The target is oligoribonuclease from Candidatus Comchoanobacteraceae.

Target sequence: MSQEVLVWLDLEMTGLSEHDEIIEVACILTDMDYNQISDDFTRTVHVPLSKLEAMSDVCTQMHQASGLWEDVLKSTNDITRVERDLVTEITNTTSAGTVLYLAGNSIHVDRIFVKKQMPLLDKLLHYRMLDVTAVGMFLKNGFSLPNYIKSKSHRALDDIKESIGEVTHYHKWVVKGHAD

Starting minibinder: QNSPNYEVIVKQVEKGEEEALREVIYFSSKDDDLREALKKLDKDKLEEVFAKNPDLGEELKEVLQ

Structure prediction before any mutation:
């Protein structure tokens, strides 16, 4: 039977419009029990200063406060190099024929950017995804699920770790309720 | 490193423009302090935002619950 792996991904972007660009990529691979099986992957992607200066006030506030603005300007990466590095990390961590599910919060938003700007990564990923936001919506409707309180996060790698913690919280709650 | 200036973000949300609303809905899923700051919005101003962009206003309500 083929191995299954969750590809936990979070992106930071210059905005959410079709012309906006990925400026940070973070990834952690886990097994289907949410145990980390790869090292932490994180990269910033360079864009020109004029691109950062054209961002909305919302994005500017978020990225300046997190330090991402400065890291993007200092970065020597482009998205093609980052994609290649990430695909290499995934293929070195997994065997041929492994099923790779994209995972995260509201991950369909990230998938749109992956499909456009990281098409080699997109080709590796199964079309089905684990959306932690959707899991939370399901469990909170009629099950009285306790909220998961995330720590403050402004960077992609920290956001991934919070997403894994969130789904683990939901899984433990479900198992505890049905252990017998 | 530093906290975002939530007052600037809140003022952009109060204008009710689509770009700012989409962005705060997105970032609020990742930043509980932002979500809490948005909950302190004046109800009259929230009413104006919802009238200007009803669909995104409903999404914002759901995030803030």
């Amino acid at each position: 039977m083929s191995q299954e792996v969750l590809v936990w991904l979070d992106l930071e972007m210059t905005g959410l419009s079709e012309h906006d660009e990925i400026i940070e990529v973070a990834c952690i691979l886990t097994d289907m029990d949410y145990n980390q099986i790869s090292d932490d992957f994180t990269r910033t992607v360079h864009v020109p200063l004029s691109k950062l200066e054209a961002m909305s006030d919302v994005c500017t506030q978020m990225h300046q406060a997190s330090g991402l603005w400065e890291d993007v300007l200092k970065s020597t990466n482009d998205i093609t190099r980052v994609e290649r590095d990430l695909v290499t990390e995934i293929t070195n961590t997994t065997s041929a024929g492994t099923v790779l599910y994209l995972a995260g919060n509201s991950i369909h938003v990230d998938r749109i950017f992956v499909k456009k700007q990281m098409p080699l990564l997109d080709k590796l990923l199964h079309y089905r995804m684990l959306d932690v936001t959707a899991v939370g919506m399901f469990l909170k409707n009629g099950f009285s699920l306790p909220n998961y309180i995330k720590s403050k996060s402004h960077r992609a790698l920290d956001d991934i770790k919070e997403s894994i913690g969130e789904v683990t919280h939901y899984h433990k709650w479900v198992v505890k309720g049905h252990a017998d | 490193q530093n906290s975002p200036n939530y007052e600037v973000i809140v003022k952009q949300v109060e204008k009710g423009e689509e770009e700012a609303l989409r962005e705060v809905i997105y970032f609020s899923s990742k930043d509980d302090d932002l979500r809490e700051a948005l909950k302190k919005l004046d109800k009259d101003k929230l009413e104006e935002v919802f009238a200007k962009n009803p669909d995104l206003g409903e999404e914002l309500k759901e995030v803030l619950q």

Every structure and binding effect described here is computed, not measured.

Consider P4I. Does it raise, lower, or preserve binding relative to the starting design, our first reference? It is predicted to lower it. The binder's Pro4, in the N-terminal loop, nestles against the target's Gln61, Met62, Ala65 and His154. Isoleucine keeps only Met62 and Ala65, suggesting that proline's compact, rigid ring fits this patch better.

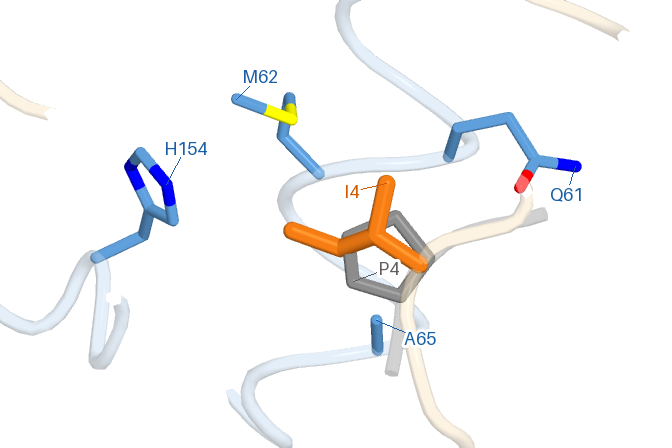
P4I beside target Gln61, Met62, Ala65 and His154, with the old side chain gray, the new one orange and target residues blue. Each close-up shows one of several predicted models, with close polar atoms joined by dashes; only those that persist from model to model count as bonds in the text.

How does D32L change affinity for the target? It probably leaves it about unchanged in the model. The binder's Asp32, in helix 3, hydrogen-bonds to the backbone of target Lys150, whereas leucine only grazes Ile149 and Lys150. That bond appears dispensable, but the swap earns nothing and the reference stays.

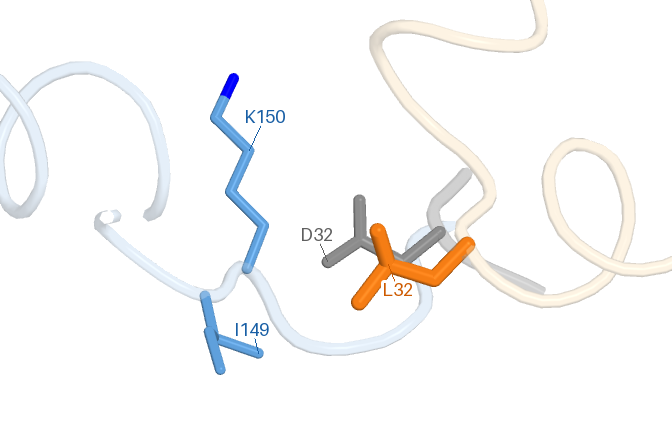
D32L with target Ile149 and Lys150.

Is complex formation favoured or disfavoured by D33S? Neither, by prediction. Asp33, also in the binder's helix 3, forms a salt bridge with target Lys152. Serine still touches the lysine but has no charge, so the ion pair seems to add little. We keep the reference.

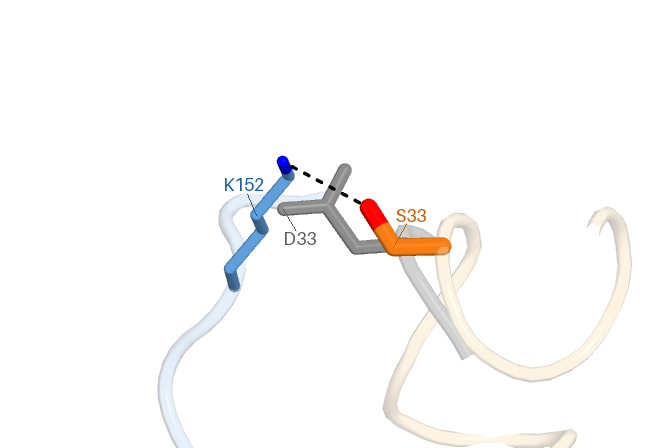
D33S with target Lys152.

Which label fits E19Y/E23D: beneficial, detrimental, or neutral? Neutral, as computed. In the binder's helix 2, Tyr19 rests against target Ser56, which Glu19 only brushed. The shorter Asp23 keeps Glu23's hydrogen bond to Ser56 and its contact with target Val58 and Cys59, but trades packing against Leu16 for a bond to its backbone. Gains and losses may cancel, and neither mutation is kept.

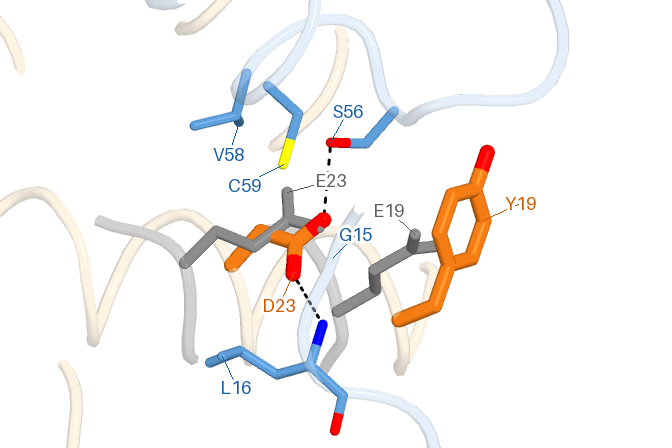
E19Y/E23D with target Gly15, Leu16, Ser56, Val58 and Cys59.

Consider S29D. Does it raise, lower, or preserve binding? The prediction is that it raises it. The backbone of Ser29, in the loop after the binder's helix 2, hydrogen-bonds to target Lys150. Aspartate loses that bond and only skims Ser106 and Lys150, so the contacts don't explain the gain, though a negative charge near the lysine may help. This design becomes the reference.

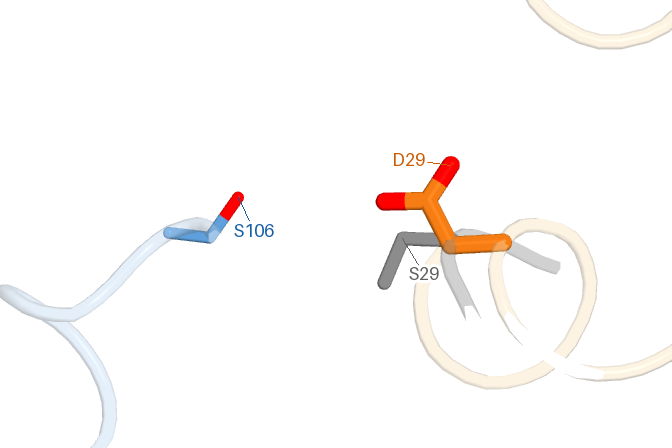
S29D with target Ser106.

What does S3E do to affinity? It probably raises it, according to the model. Ser3, in the binder's N-terminal loop, hardly meets target Ala65, while the longer, charged glutamate reaches Lys152 for a salt bridge, a plausible source of the gain. The binder's Gln12 also picks up hydrogen bonds to the backbone of target Asp57 and Val58. S3E joins the reference.

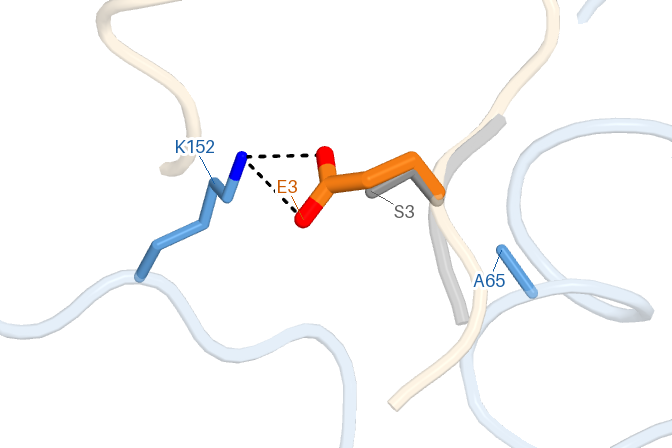
S3E with target Ala65 and Lys152.

Does Y26M favour or disfavour the complex? It is predicted to disfavour it strongly. Tyr26, in the binder's helix 2, lies against target Leu16 and Val109, and methionine holds only Leu16. Binder Gln12 also loses its bonds to the target backbone. A broad aromatic ring likely fills this hydrophobic site better than a thin, flexible chain, and tyrosine stays.

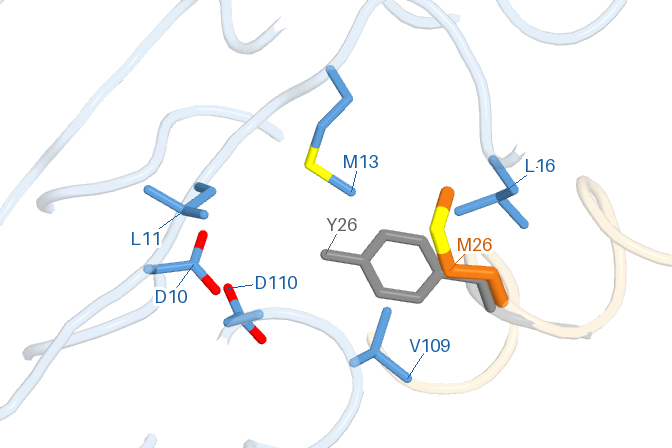
Y26M with target residues including Met13, Leu16 and Val109.

Is E3D/P4L beneficial, detrimental, or neutral? Very detrimental, by prediction. The binder's shorter Asp3 loses the salt bridge to target Lys152, and Leu4 keeps Gln61 and Met62 but lets go of Ala65. In helix 1, binder Val8 and Ile9 slip off target Asp57 and Val58, respectively. The disturbance seems to spread beyond the loop, though we cannot tell which mutation causes it. Both are dropped.

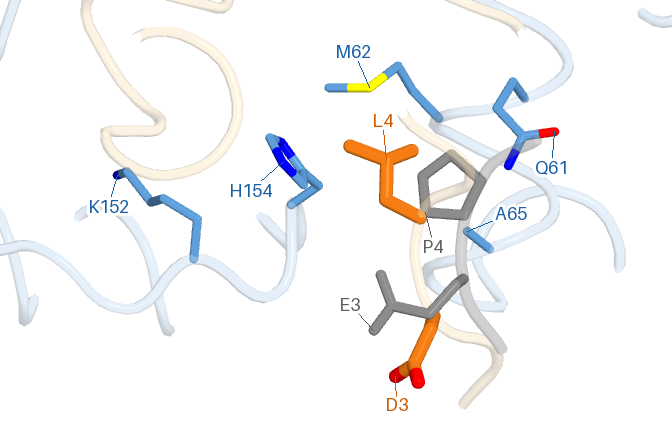
E3D/P4L with target Gln61, Met62, Ala65, Lys152 and His154.

Take P4I/D31N. Does binding rise, fall, or hold? It falls sharply in the model. Binder Ile4 again misses target Gln61. In the loop before helix 3, Asn31 keeps Asp31's hydrogen bond to target His154 but loses contact with Lys152, and the binder's Glu3 loses its salt bridge to that lysine. P4I was unfavourable alone, so the cost of neutralizing Asp31 is unclear. The reference stands.

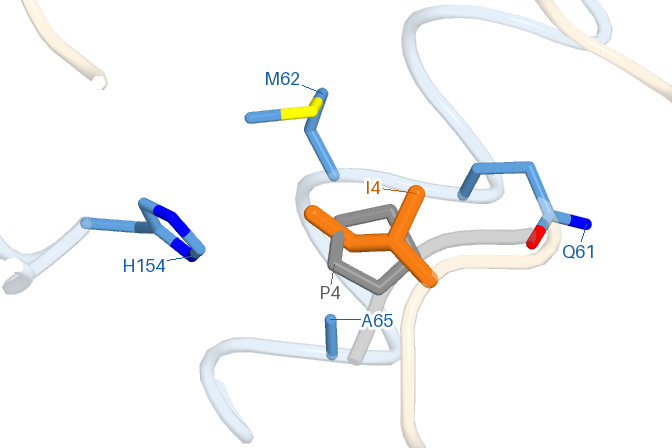
P4I with target Gln61, Met62, Ala65 and His154.

How does V8A change affinity? It probably lowers it, the calculation says. Val8, in the binder's helix 1, leans on target Asp57 and Gln61, while alanine makes no lasting contact. Binder Pro4 also loses Gln61, and Gln12 its bonds to the target backbone. Valine's bulk appears to help seat the helix, so it stays.

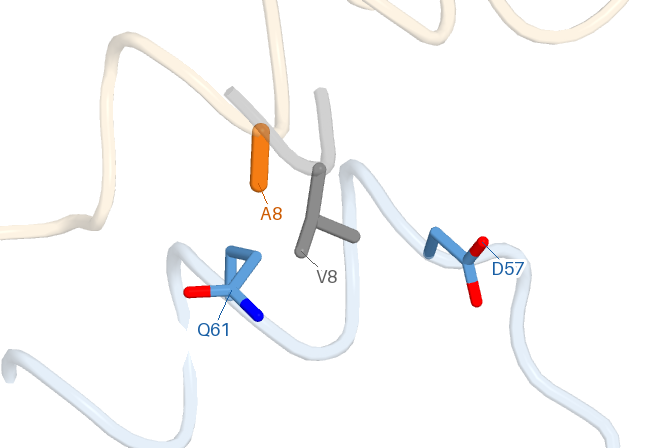
V8A with target Asp57 and Gln61.

Is complex formation favoured or disfavoured by K15S/K30G? Favoured, as predicted. Position 15, in the binder's helix 1, has no sustained target contact as lysine or serine. In the loop after helix 2, Lys30 forms salt bridges with target Asp10, Glu12 and Asp159, and glycine replaces these with a backbone-to-backbone hydrogen bond to Lys152. Binder Phe27 gains contact with target His63 and His154, and Asp29 pairs with Lys150, although Glu3 and Asp33 lose their salt bridges to Lys152. Glycine may let the loop settle closer, but neither mutation is tested alone. Both enter the reference.

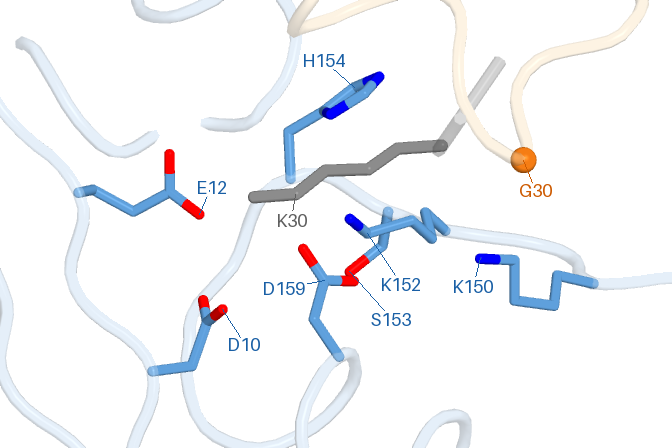
K30G with target residues including Asp10, Glu12, Lys152 and Asp159.

Which label suits Q12I: beneficial, detrimental, or neutral? Strongly detrimental, in the model. Gln12, in the binder's helix 1, hydrogen-bonds to the backbone of target Asp57 and Val58. Isoleucine still touches Asp57, but its side chain cannot make such bonds. Binder Pro4, Val8 and Ile9 each lose contact too, suggesting that the amide anchors this whole stretch. Glutamine stays.

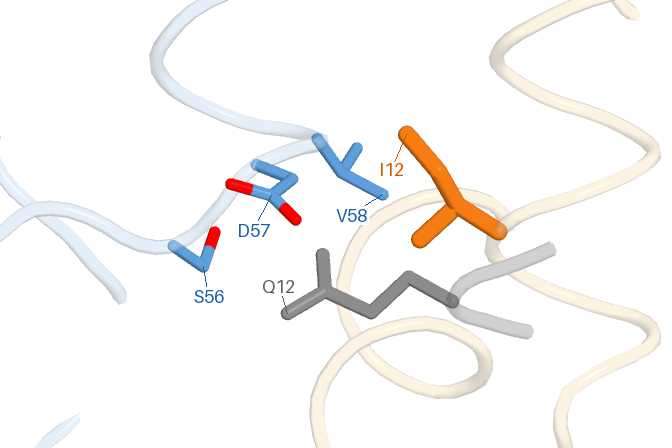
Q12I with target Ser56, Asp57 and Val58.

Consider A20I. Does it raise, lower, or preserve binding? It is expected to roughly preserve it. Ala20, in the binder's helix 2, just reaches target Val58. Isoleucine only brushes Ser56 and Val58, while binder Glu23 loses its contact with Val58. The extra bulk seems to find nothing to fill, and the reference is unchanged.

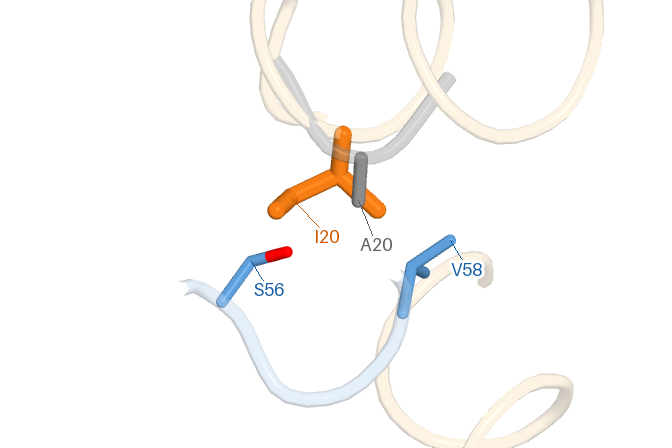
A20I with target Ser56 and Val58.

How does Y26M/D31E change affinity? It probably lowers it greatly, though the model finds no reliable way to place this binder. In the reference, binder Tyr26 touches target Leu16 and Asp31 hydrogen-bonds to His154, and what replaces these contacts is unknown. Y26M alone was already very costly, so we learn little about glutamate at position 31. Neither is kept.

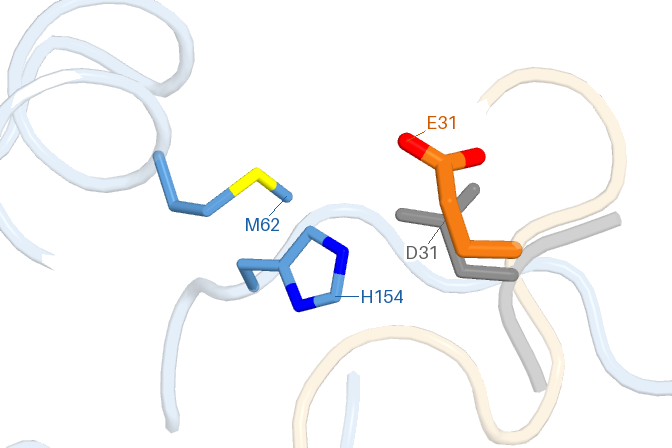
D31E with target Met62 and His154.

Does I9T/E23P favour or disfavour the complex? It is predicted to disfavour it heavily, again with a binding arrangement too uncertain to read. In the reference, binder Ile9 sits against target Val58 and Gln61, while Glu23 lies along Leu16, Val58 and Cys59 and hydrogen-bonds to Ser56. Threonine offers less hydrophobic surface, and proline could distort helix 2. Either might be responsible, and both are dropped.

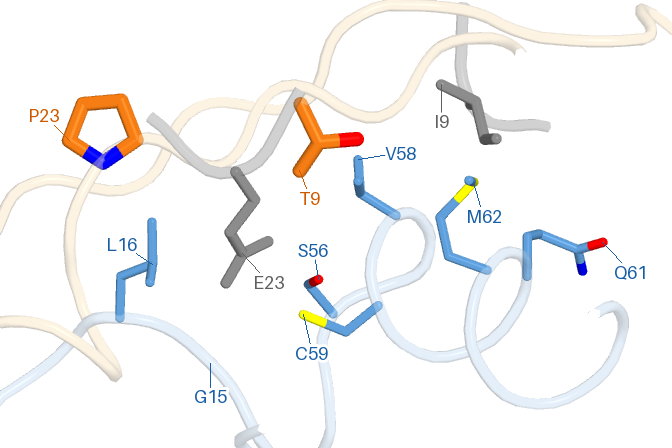
I9T/E23P laid onto the reference's pose, with target residues including Leu16, Ser56, Val58, Cys59 and Gln61.

The best design overall carries S3E/K15S/S29D/K30G. It is predicted to bind far better than the starting design, with a confidently modelled interface.

Final sequence: QNEPNYEVIVKQVESGEEEALREVIYFSDGDDDLREALKKLDKDKLEEVFAKNPDLGEELKEVLQ

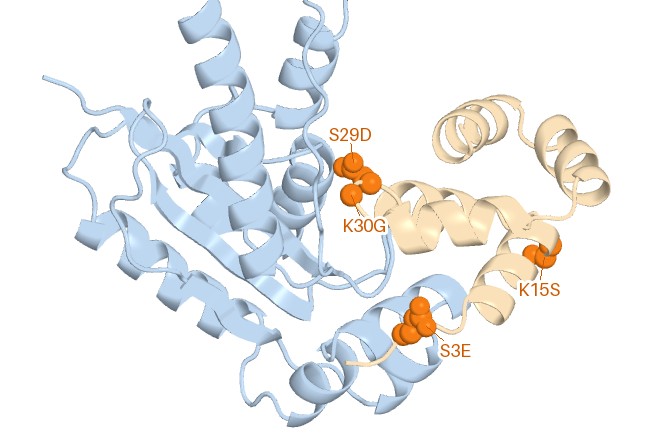
The final complex, with the target pale blue, the binder pale orange and the side chains that differ from the start as orange spheres.

So what does this target want? The predictions favour a binder that covers its Asp57 to Ala65 stretch with a compact Pro4, hydrophobic Val8 and Ile9, and a Gln12 amide that reaches the target backbone. On the binder's helix 2, they favour an aromatic Tyr26 against target Leu16. Phe27, never mutated, covers target Val58, Cys59, Met62, His63 and His154, and an acid at binder position 23 bonds to Ser56.

Near the target's Lys150 to His154 loop, the favoured binder has Asp29, Asp31 and a flexible Gly30, the last tested only alongside Ser15. Glu3 helps when introduced, though its salt bridge does not last. Binder positions 19, 20, 32 and 33 look tolerant of the changes tried. The predictions argue against replacing Pro4 with a larger aliphatic residue, shrinking Val8, removing Gln12's amide or swapping Tyr26 for methionine, and, less certainly, against a proline within helix 2.